# Mutating a nanobody against a DUF1857-domain protein

The target, a DUF1857-domain-containing protein from Atheliaceae: MTKYSLSFTSPINPPQAYPPLSHTQVWNGLMRKCRRPQDFLGVLADCHILREDANGMKRILLFKPGMGPPSNQATEVLTFHGQTTIDILLVEAGNLMTQTISRGRGADELYLTYTFTGEFLDIAEGTAHALEKGRLLTSELDQVVPETIELIRAWVGIGEL

The starting binder, a 119-residue nanobody: QVQLVESGGGLVQAGGSLRLSCAASGSIPGIILMGWYRQAPGKQRELVAAIFSNGPDVYADSVKGRFTISRDNAKNTVYLQMNSLKPGDTAVYYCNLKQLIRGQPQYYWGQGTQVTVSS

The predicted pose of the binder on its target:
Amino acid sequence: MTKYSLSFTSPINPPQAYPPLSHTQVWNGLMRKCRRPQDFLGVLADCHILREDANGMKRILLFKPGMGPPSNQATEVLTFHGQTTIDILLVEAGNLMTQTISRGRGADELYLTYTFTGEFLDIAEGTAHALEKGRLLTSELDQVVPETIELIRAWVGIGEL
Amino acid sequence: QVQLVESGGGLVQAGGSLRLSCAASGSIPGIILMGWYRQAPGKQRELVAAIFSNGPDVYADSVKGRFTISRDNAKNTVYLQMNSLKPGDTAVYYCNLKQLIRGQPQYYWGQGTQVTVSS
Repeated sequence: MTKYSLSFTSPINPPQAYPPLSHTQVWNGLMRKCRRPQDFLGVLADCHILREDANGMKRILLFKPGMGPPSNQATEVLTFHGQTTIDILLVEAGNLMTQTISRGRGADELYLTYTFTGEFLDIAEGTAHALEKGRLLTSELDQVVPETIELIRAWVGIGEL
Repeated sequence: QVQLVESGGGLVQAGGSLRLSCAASGSIPGIILMGWYRQAPGKQRELVAAIFSNGPDVYADSVKGRFTISRDNAKNTVYLQMNSLKPGDTAVYYCNLKQLIRGQPQYYWGQGTQVTVSS
């Protein structure tokens, strides 16, 4: 069993970003990702929402063949905390992904942080497999945060957010 | 440093077609997206289409079904095939590339290429 604890933060409005994004626009974009994660993540074929209200969501992710767990499905319970934080619990494994919008000191200074914590019972500690998995998770996290921001920016730019 | 060189603009009659090209210099690791913006006189620059490394292609509603974005990774080149052109498509078209270097987004713009659609 190997445990991982990883996080990554990307600026939402770095220099040259166009258009600049508001907190509300970023939040609405994250809500779109909650409802349609396949629009953000190429490993996903579809998403079925089992329930949703103002405080959270339960969904089933359907993966493209060979891209996910052996069942090609994952069940997630999401919790929304104001318009600031989304917790995503993977029910089958107990892994937790947290997404947070934070402010800096400047006008329009916003950051998006993803935090992943989880353990993999099928990965033995100290093995080459465990090291490679850790490297892949880190690389995926470092890419998915800025990619999510830029997808949101693109949809804002065409008036769909 | 990345440099973007656009080509393929010009004058065309309504109903015609053009293919824009944008070549990026060198080997470009960590591309998030390549895309096309346009700006008509007196208007704000608007996104036309973008192709993401991980995600769906994005099109403005005004061009869906008429424009197709594609990418040749071997040449680091993005294309915009523009069919059934209308006078309202007249604008300067700008290539855009967004790259991730060590977790930091870098943004690049081309010089622009003029597209003029006559009625």

The site centred on a target helix running through Gln143, Pro146, Glu147, Glu150, Leu151, Ala154 and Ile158, which mixed acidic side chains with nonpolar patches. Beside it lay a strand carrying Phe8 and Pro11 and a loop from Pro14 to Pro19. The nanobody met this surface with its three binding loops, CDR1 to CDR3, and part of its framework.

Residues are numbered sequentially along each chain, not by an antibody scheme. All structures and binding outcomes here are predictions, with no experimental measurements behind them.

## The target's loop, helix and strand

The first mutant carried Tyr107His in CDR3, where the tyrosine had rested against target Pro14, Gln16, Ala17 and Glu150, hydrogen-bonding to the last. Here the mutation raised predicted binding, and the mutant became the running best. Histidine kept the loop contacts and the hydrogen bond, while binder Pro105 gained contact with target Pro14, and binder Trp109 with target Tyr18. The smaller ring may have let its neighbours settle closer.

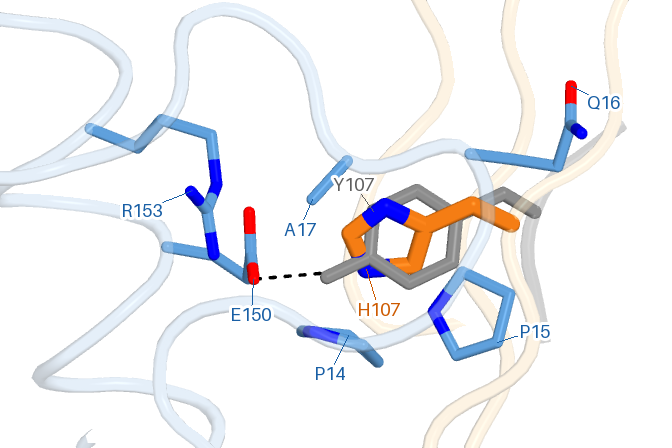
Tyr107His near target Pro14, Gln16, Ala17 and Glu150, with the old side chain gray, the new one orange and target residues blue. Here and below, any dashes link polar atoms that lie close in one sampled model; the text follows the consensus of the predictions, so the two can differ.

The binder was next altered by Phe52Leu in CDR2, whose ring had lain across target Glu150, Leu151 and Ala154. Its predicted grip was thereby greatly loosened. Leucine reached only Leu151, suggesting that a nonpolar side chain also needed breadth to cover this part of the helix.

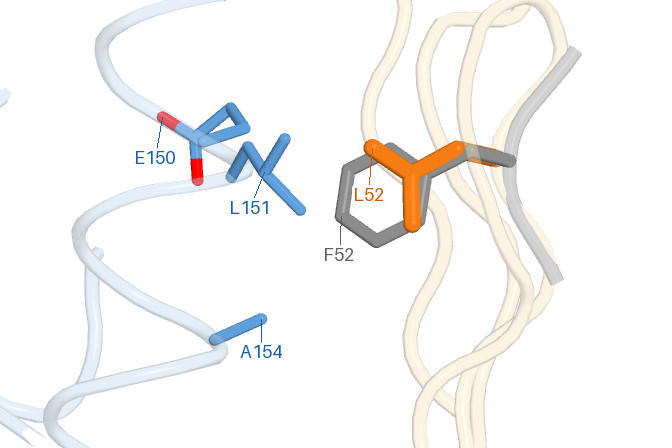
Phe52Leu with target Glu150, Leu151 and Ala154.

Gly103Lys put a long side chain on a CDR3 position that had only grazed target Phe8. The computed verdict on binding was steady, and the running best kept its glycine. Lysine lay against target Phe8 and formed a salt bridge with Asp142. Perhaps the cost of ordering and partly dehydrating a flexible, charged side chain cancelled the benefit.

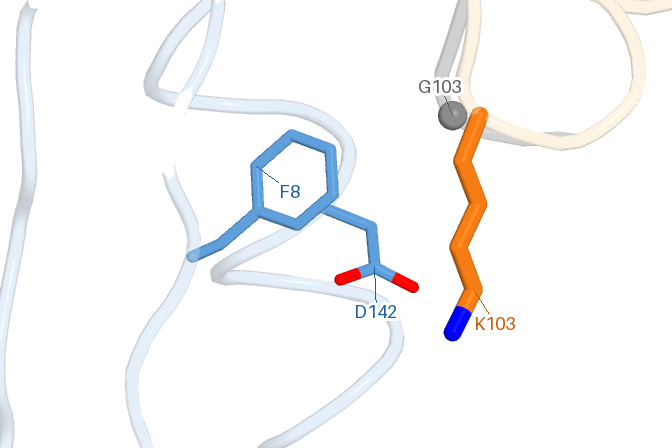
Gly103Lys with target Phe8 and Asp142.

Phe52Ile + Leu100Ile + Pro105Tyr changed the ring on the helix along with two CDR3 residues: Leu100 had touched target Pro146, and Pro105 target Pro11 and Pro14. Engineered into the running best, these mutations sharply loosened modelled binding. Ile100 added target Phe8, and Tyr105 added Pro146 and a hydrogen bond to Glu150, but Ile52 held only Leu151. The loss of helix coverage resembled that of Phe52Leu, although the blame could not be divided among the three.

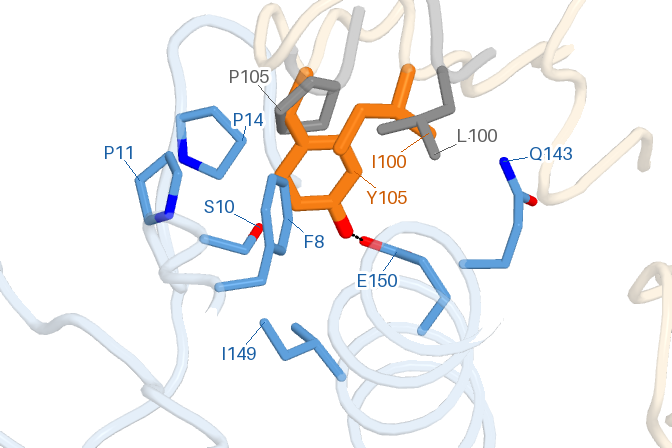
Pro105Tyr and Leu100Ile with target Phe8, Pro11, Pro14 and Glu150.

Pro105Ile changed only the proline that sat against target Pro11 and Pro14. Put simply, it made the binder stick far less tightly in the prediction. Isoleucine lay on target Pro146 and Glu150 instead, and binder Asn54, Pro56 and Val58 all lost some packing against the helix. Proline restricts the backbone, so it may have held CDR3 in a shape that seated the whole nanobody.

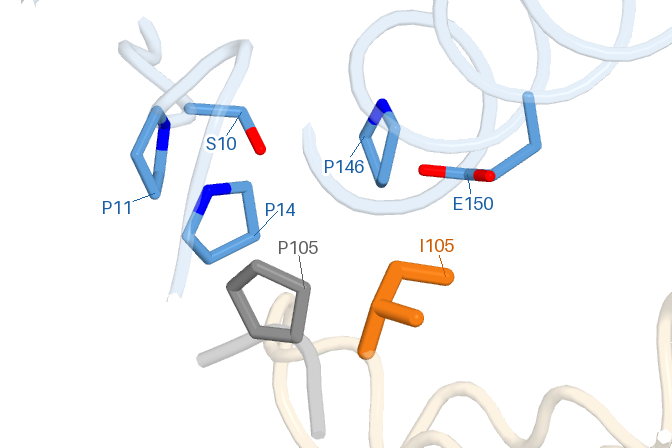
Pro105Ile with target Pro11, Pro14, Pro146 and Glu150.

## Along the helix face

Ile32Leu + Val58Leu + Lys98Ser involved all three CDRs. Ile32 had touched target Glu147 and Glu150, Val58 had touched Ala154 and Ile158, and Lys98 had formed a salt bridge with Glu150 close to target Arg153. The combination was binding-neutral in the model and was not kept. Leu32 shifted to target Pro146 and Glu147, Leu58 met Ala154 and Trp155, and Ser98 scarcely reached Glu150. The salt bridge may have been worth little because it placed one positive charge near another.

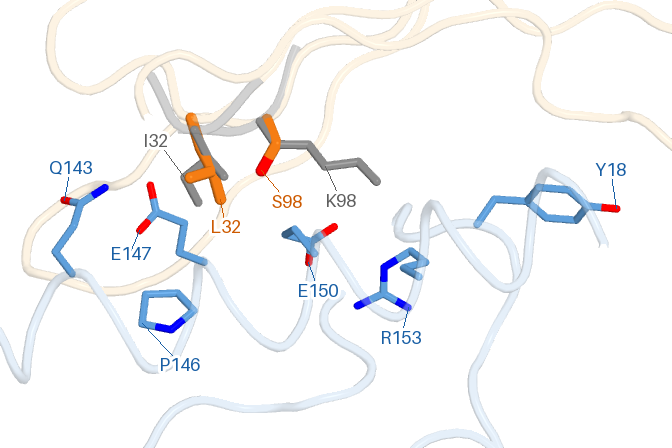
Ile32Leu and Lys98Ser with target Pro146, Glu147, Glu150 and Arg153.

Ile32Trp + Phe52Leu + Asn54Thr replaced two residues lying against target Glu150 and an asparagine that had hydrogen-bonded to Glu147. Here the mutations lowered predicted binding steeply. Trp32 kept the isoleucine's partners, but Leu52 again reached only target Leu151, and Thr54 gave up the hydrogen bond while touching target Phe40. Phe52Leu had been very costly alone and could account for the drop, leaving the other two hard to judge.

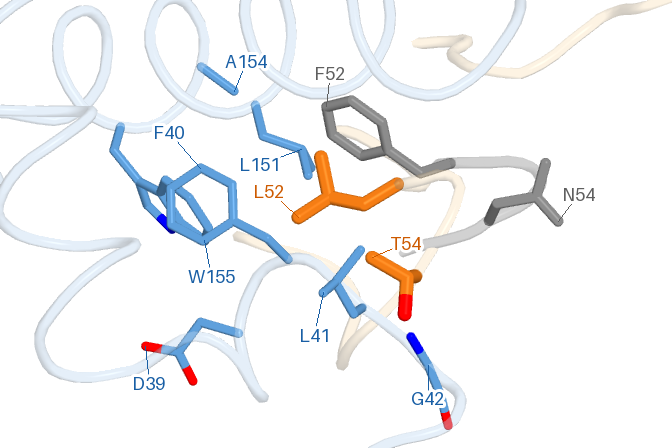
Phe52Leu and Asn54Thr with target Phe40, Leu151 and Ala154.

The binder was then altered by Phe52Asn, which put a small amide where the ring had covered target Glu150, Leu151 and Ala154. Its modelled grip was thereby loosened. Asparagine merely brushed Leu151, again pointing to lost coverage. The penalty was milder than with leucine, possibly because binder Ile32 and Val58 picked up contacts with target Pro146 and Trp155, respectively.

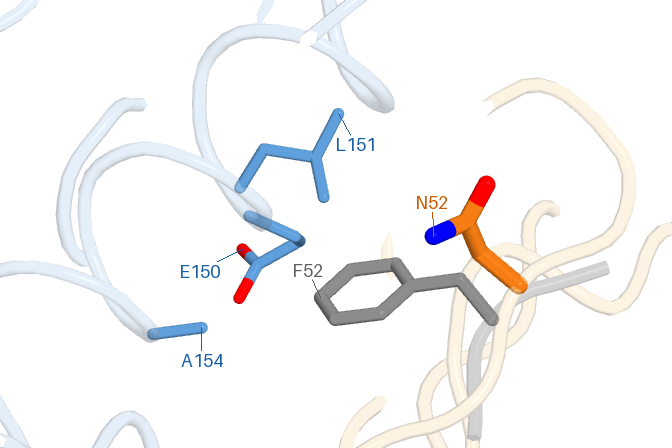
Phe52Asn with target Glu150, Leu151 and Ala154.

In Gly30Asn + Val58Leu + Gly103Lys, the CDR1 glycine had lacked a steady partner, Val58 had touched target Ala154 and Ile158, and Gly103 had grazed Phe8. The computed verdict was improved binding, and all three joined His107 in the running best. Asn30 hydrogen-bonded to target Gln143, Leu58 lay against Ala154 and Trp155, and Lys103 again engaged Phe8 and Asp142. Binder Ile32 also gained target Pro146. Gly103Lys had been neutral alone and Val58Leu had belonged to a neutral mutant, so the new hydrogen bond was a plausible contributor, but small gains could equally have added up.

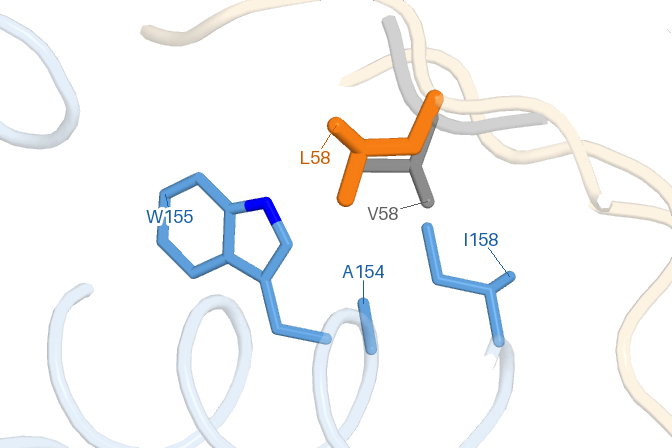
Val58Leu with target Ala154, Trp155 and Ile158.

## CDR3 between strand and helix

Pro105Thr placed a small polar residue where proline had met target Pro11 and Pro14. Engineered into the new running best, it loosened predicted binding. Threonine only skimmed target Pro146 and Glu150, and binder His107 lost both its contact with Pro14 and its hydrogen bond to Glu150. As with isoleucine, the effects spread beyond the mutated position, consistent with proline shaping the loop.

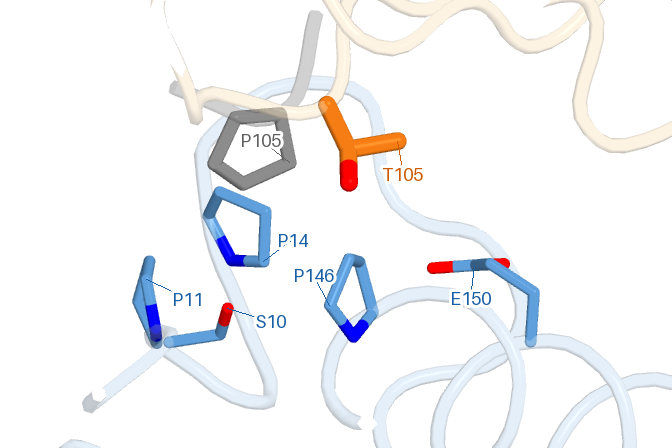
Pro105Thr with target Pro11, Pro14, Pro146 and Glu150.

Leu100Trp enlarged a side chain that had rested on target Pro146. Put simply, the binder was then expected to stick less tightly. Tryptophan kept Pro146 and added target Phe8 and Ser10, while binder Lys103 lost its packing against Asp142. The bulky ring may have crowded its neighbour, offsetting the extra surface it covered.

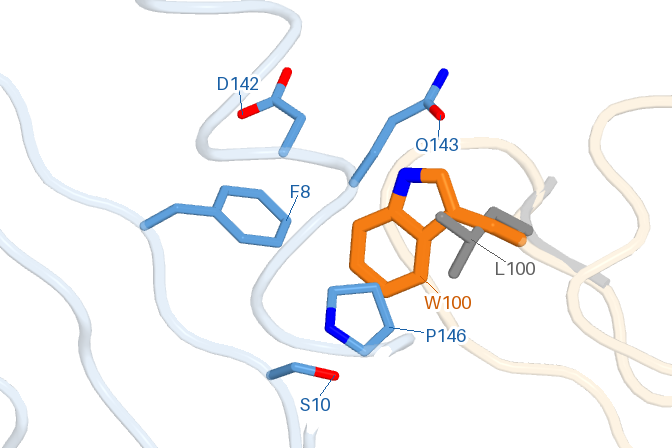
Leu100Trp with target Phe8, Ser10, Asp142 and Pro146.

## Around the helix glutamates

Ile32Leu + Pro56Lys + Pro105Thr replaced the isoleucine spanning target Pro146, Glu147 and Glu150, the CDR2 proline on Leu151, and the CDR3 proline on Pro11 and Pro14. The combination was a large loss for predicted binding. Lys56 formed a salt bridge with target Asp39 and touched Trp155, but Leu32 held only Pro146 and Thr105 made only glancing contacts. Binder Asn54 and His107 lost their hydrogen bonds to the two glutamates. The fall exceeded that of Pro105Thr alone, suggesting a further cost from the accompanying changes.

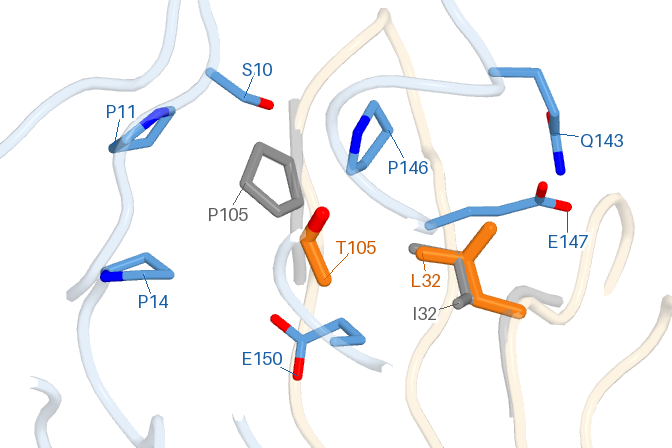
Ile32Leu and Pro105Thr with target Pro11, Pro14, Pro146, Glu147 and Glu150.

Ile32Leu + Pro56Ala + Tyr59Leu changed the same isoleucine and CDR2 proline on the helix, plus a tyrosine that had just reached target Ile158. Here the mutations greatly lowered computed binding. Leu32 held only target Pro146, Ala56 had no steady partner, and Leu59 remained marginal. Binder Asn54 again lost its hydrogen bond to Glu147. Since that happened in both mutants lacking Pro56, the proline may have positioned CDR2, though it was never changed alone.

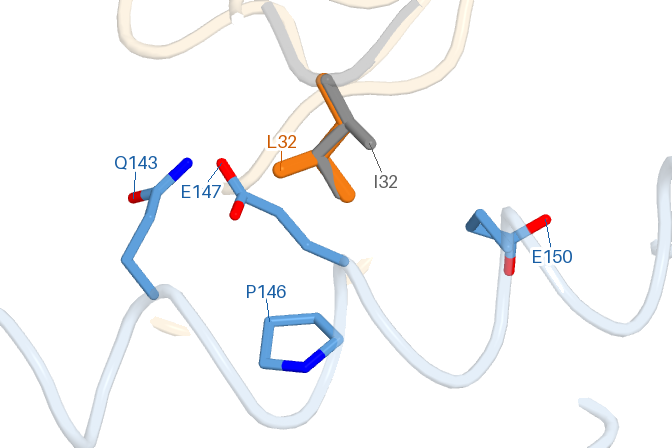
Ile32Leu with target Gln143, Pro146, Glu147 and Glu150.

The binder was next altered by Lys98Ser alone, removing the lysine paired with target Glu150 near Arg153. Its predicted grip stayed about as it was, and the running best was unchanged. Serine hardly touched Glu150, and binder His107 lost contact with target Pro14. Relief of the repulsion from Arg153 plausibly balanced the lost attraction.

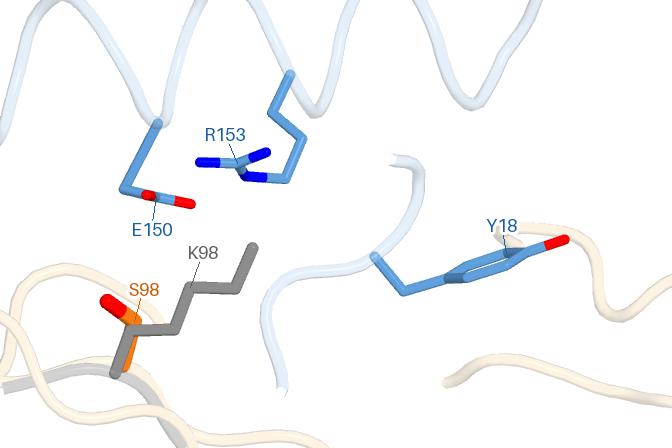
Lys98Ser with target Tyr18, Glu150 and Arg153.

Ile32Leu then came alone, at the position covering target Pro146, Glu147 and Glu150. The verdict on modelled binding was steady, and isoleucine stayed. Leucine touched only Pro146, so packing against the glutamates from here seemed dispensable. The large losses in the two Pro56 mutants therefore probably arose from their other mutations, or from the combinations.

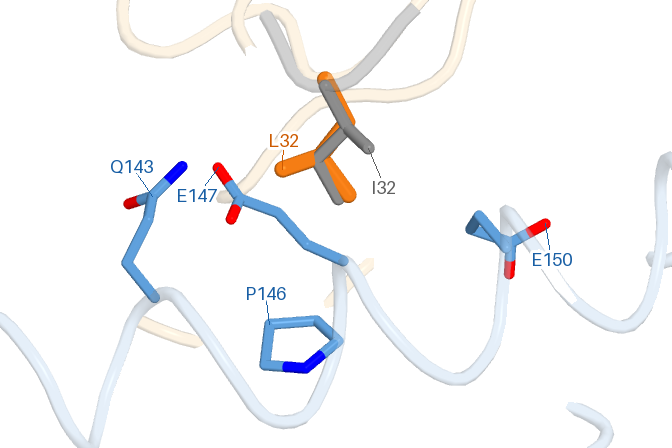
Ile32Leu beside target Pro146, Glu147 and Glu150.

Ile32Asn + Phe52Trp + Leu58Gln changed three nonpolar residues that together had covered the target helix from Pro146 to Trp155. Engineered into the running best, they severely loosened predicted binding. The mutant could not be placed reliably on the target, so no contacts were available to explain the result. Two polar replacements and a larger ring might have spoiled the fit, but that remained conjecture.

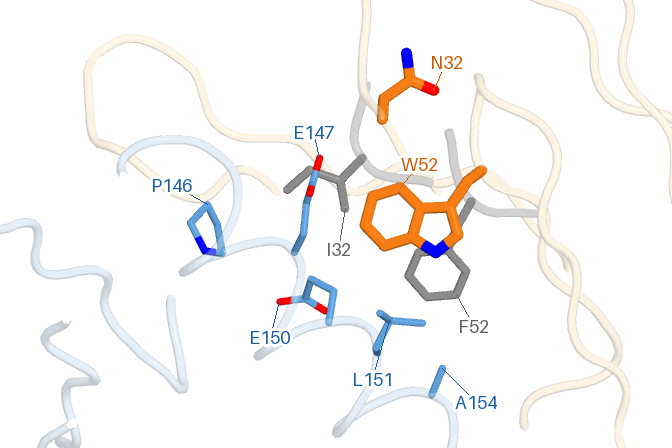
Phe52Trp and Ile32Asn, laid onto the earlier design's pose, with target Pro146, Glu147, Glu150, Leu151 and Ala154.

Pro29Thr + Lys98Ser + Arg102Asn combined removal of the salt bridge to target Glu150 with changes at two binder positions that had no lasting target contact. Put simply, the binder was predicted to stick more tightly, and this mutant became the running best. Thr29 and Asn102 found no steady partners either, and Ser98 only brushed Glu150, so the contacts did not explain the gain. Because Lys98Ser alone had been neutral, one or both of the others presumably contributed, perhaps through loop shape or charge.

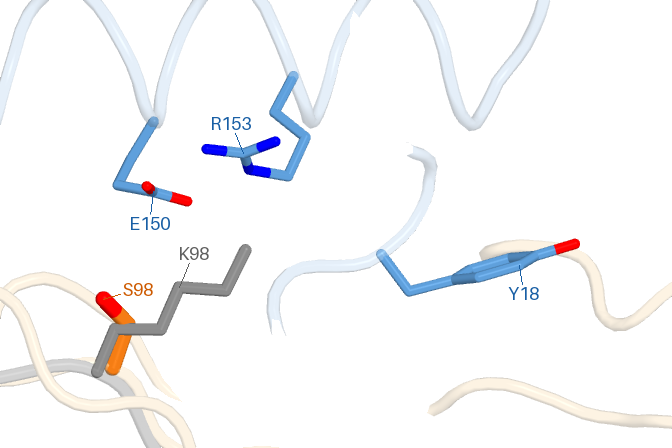
Lys98Ser beside target Tyr18, Glu150 and Arg153.

## The whole interface

That mutant was the best overall, with a confidently modelled interface and far better predicted binding than the start. It carried Pro29Thr + Gly30Asn + Val58Leu + Lys98Ser + Arg102Asn + Gly103Lys + Tyr107His.

Its sequence: QVQLVESGGGLVQAGGSLRLSCAASGSITNIILMGWYRQAPGKQRELVAAIFSNGPDLYADSVKGRFTISRDNAKNTVYLQMNSLKPGDTAVYYCNLSQLINKQPQHYWGQGTQVTVSS

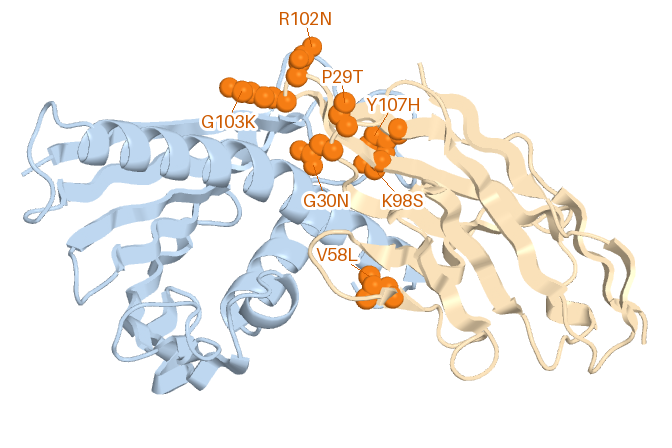
The final complex, with the target pale blue, the binder pale orange and the side chains that differ from the start as orange spheres.

The predictions favored a binder with Phe52 spread over target Glu150, Leu151 and Ala154, and with a rigid Pro105 against target Pro11 and Pro14. Every mutant that replaced either fared worse. They preferred histidine to tyrosine at binder position 107, between the target's loop and Glu150, and leucine to tryptophan at position 100. Less directly, they supported keeping binder Pro56 on target Leu151 and the hydrogen bond from binder Asn54 to Glu147.

Binder Asn30, Leu58 and Lys103 were favored as a group, offering a hydrogen bond to target Gln143, nonpolar contact with Trp155 and a positive charge for Asp142. Binder Thr29, Ser98 and Asn102 likewise earned their place together. Position 32 accepted isoleucine or leucine, and position 98 did not need its charge. The framework's contacts with target Tyr18, Ile158 and Glu160 were present at both start and finish, but the residues making them were never mutated.

The predictions argued against shrinking the ring at binder position 52, replacing the prolines that touched the target, or adding a bulky ring at position 100. They also gave no reason to trust a new salt bridge on sight, since adding or removing one by a single mutation left expected binding about the same.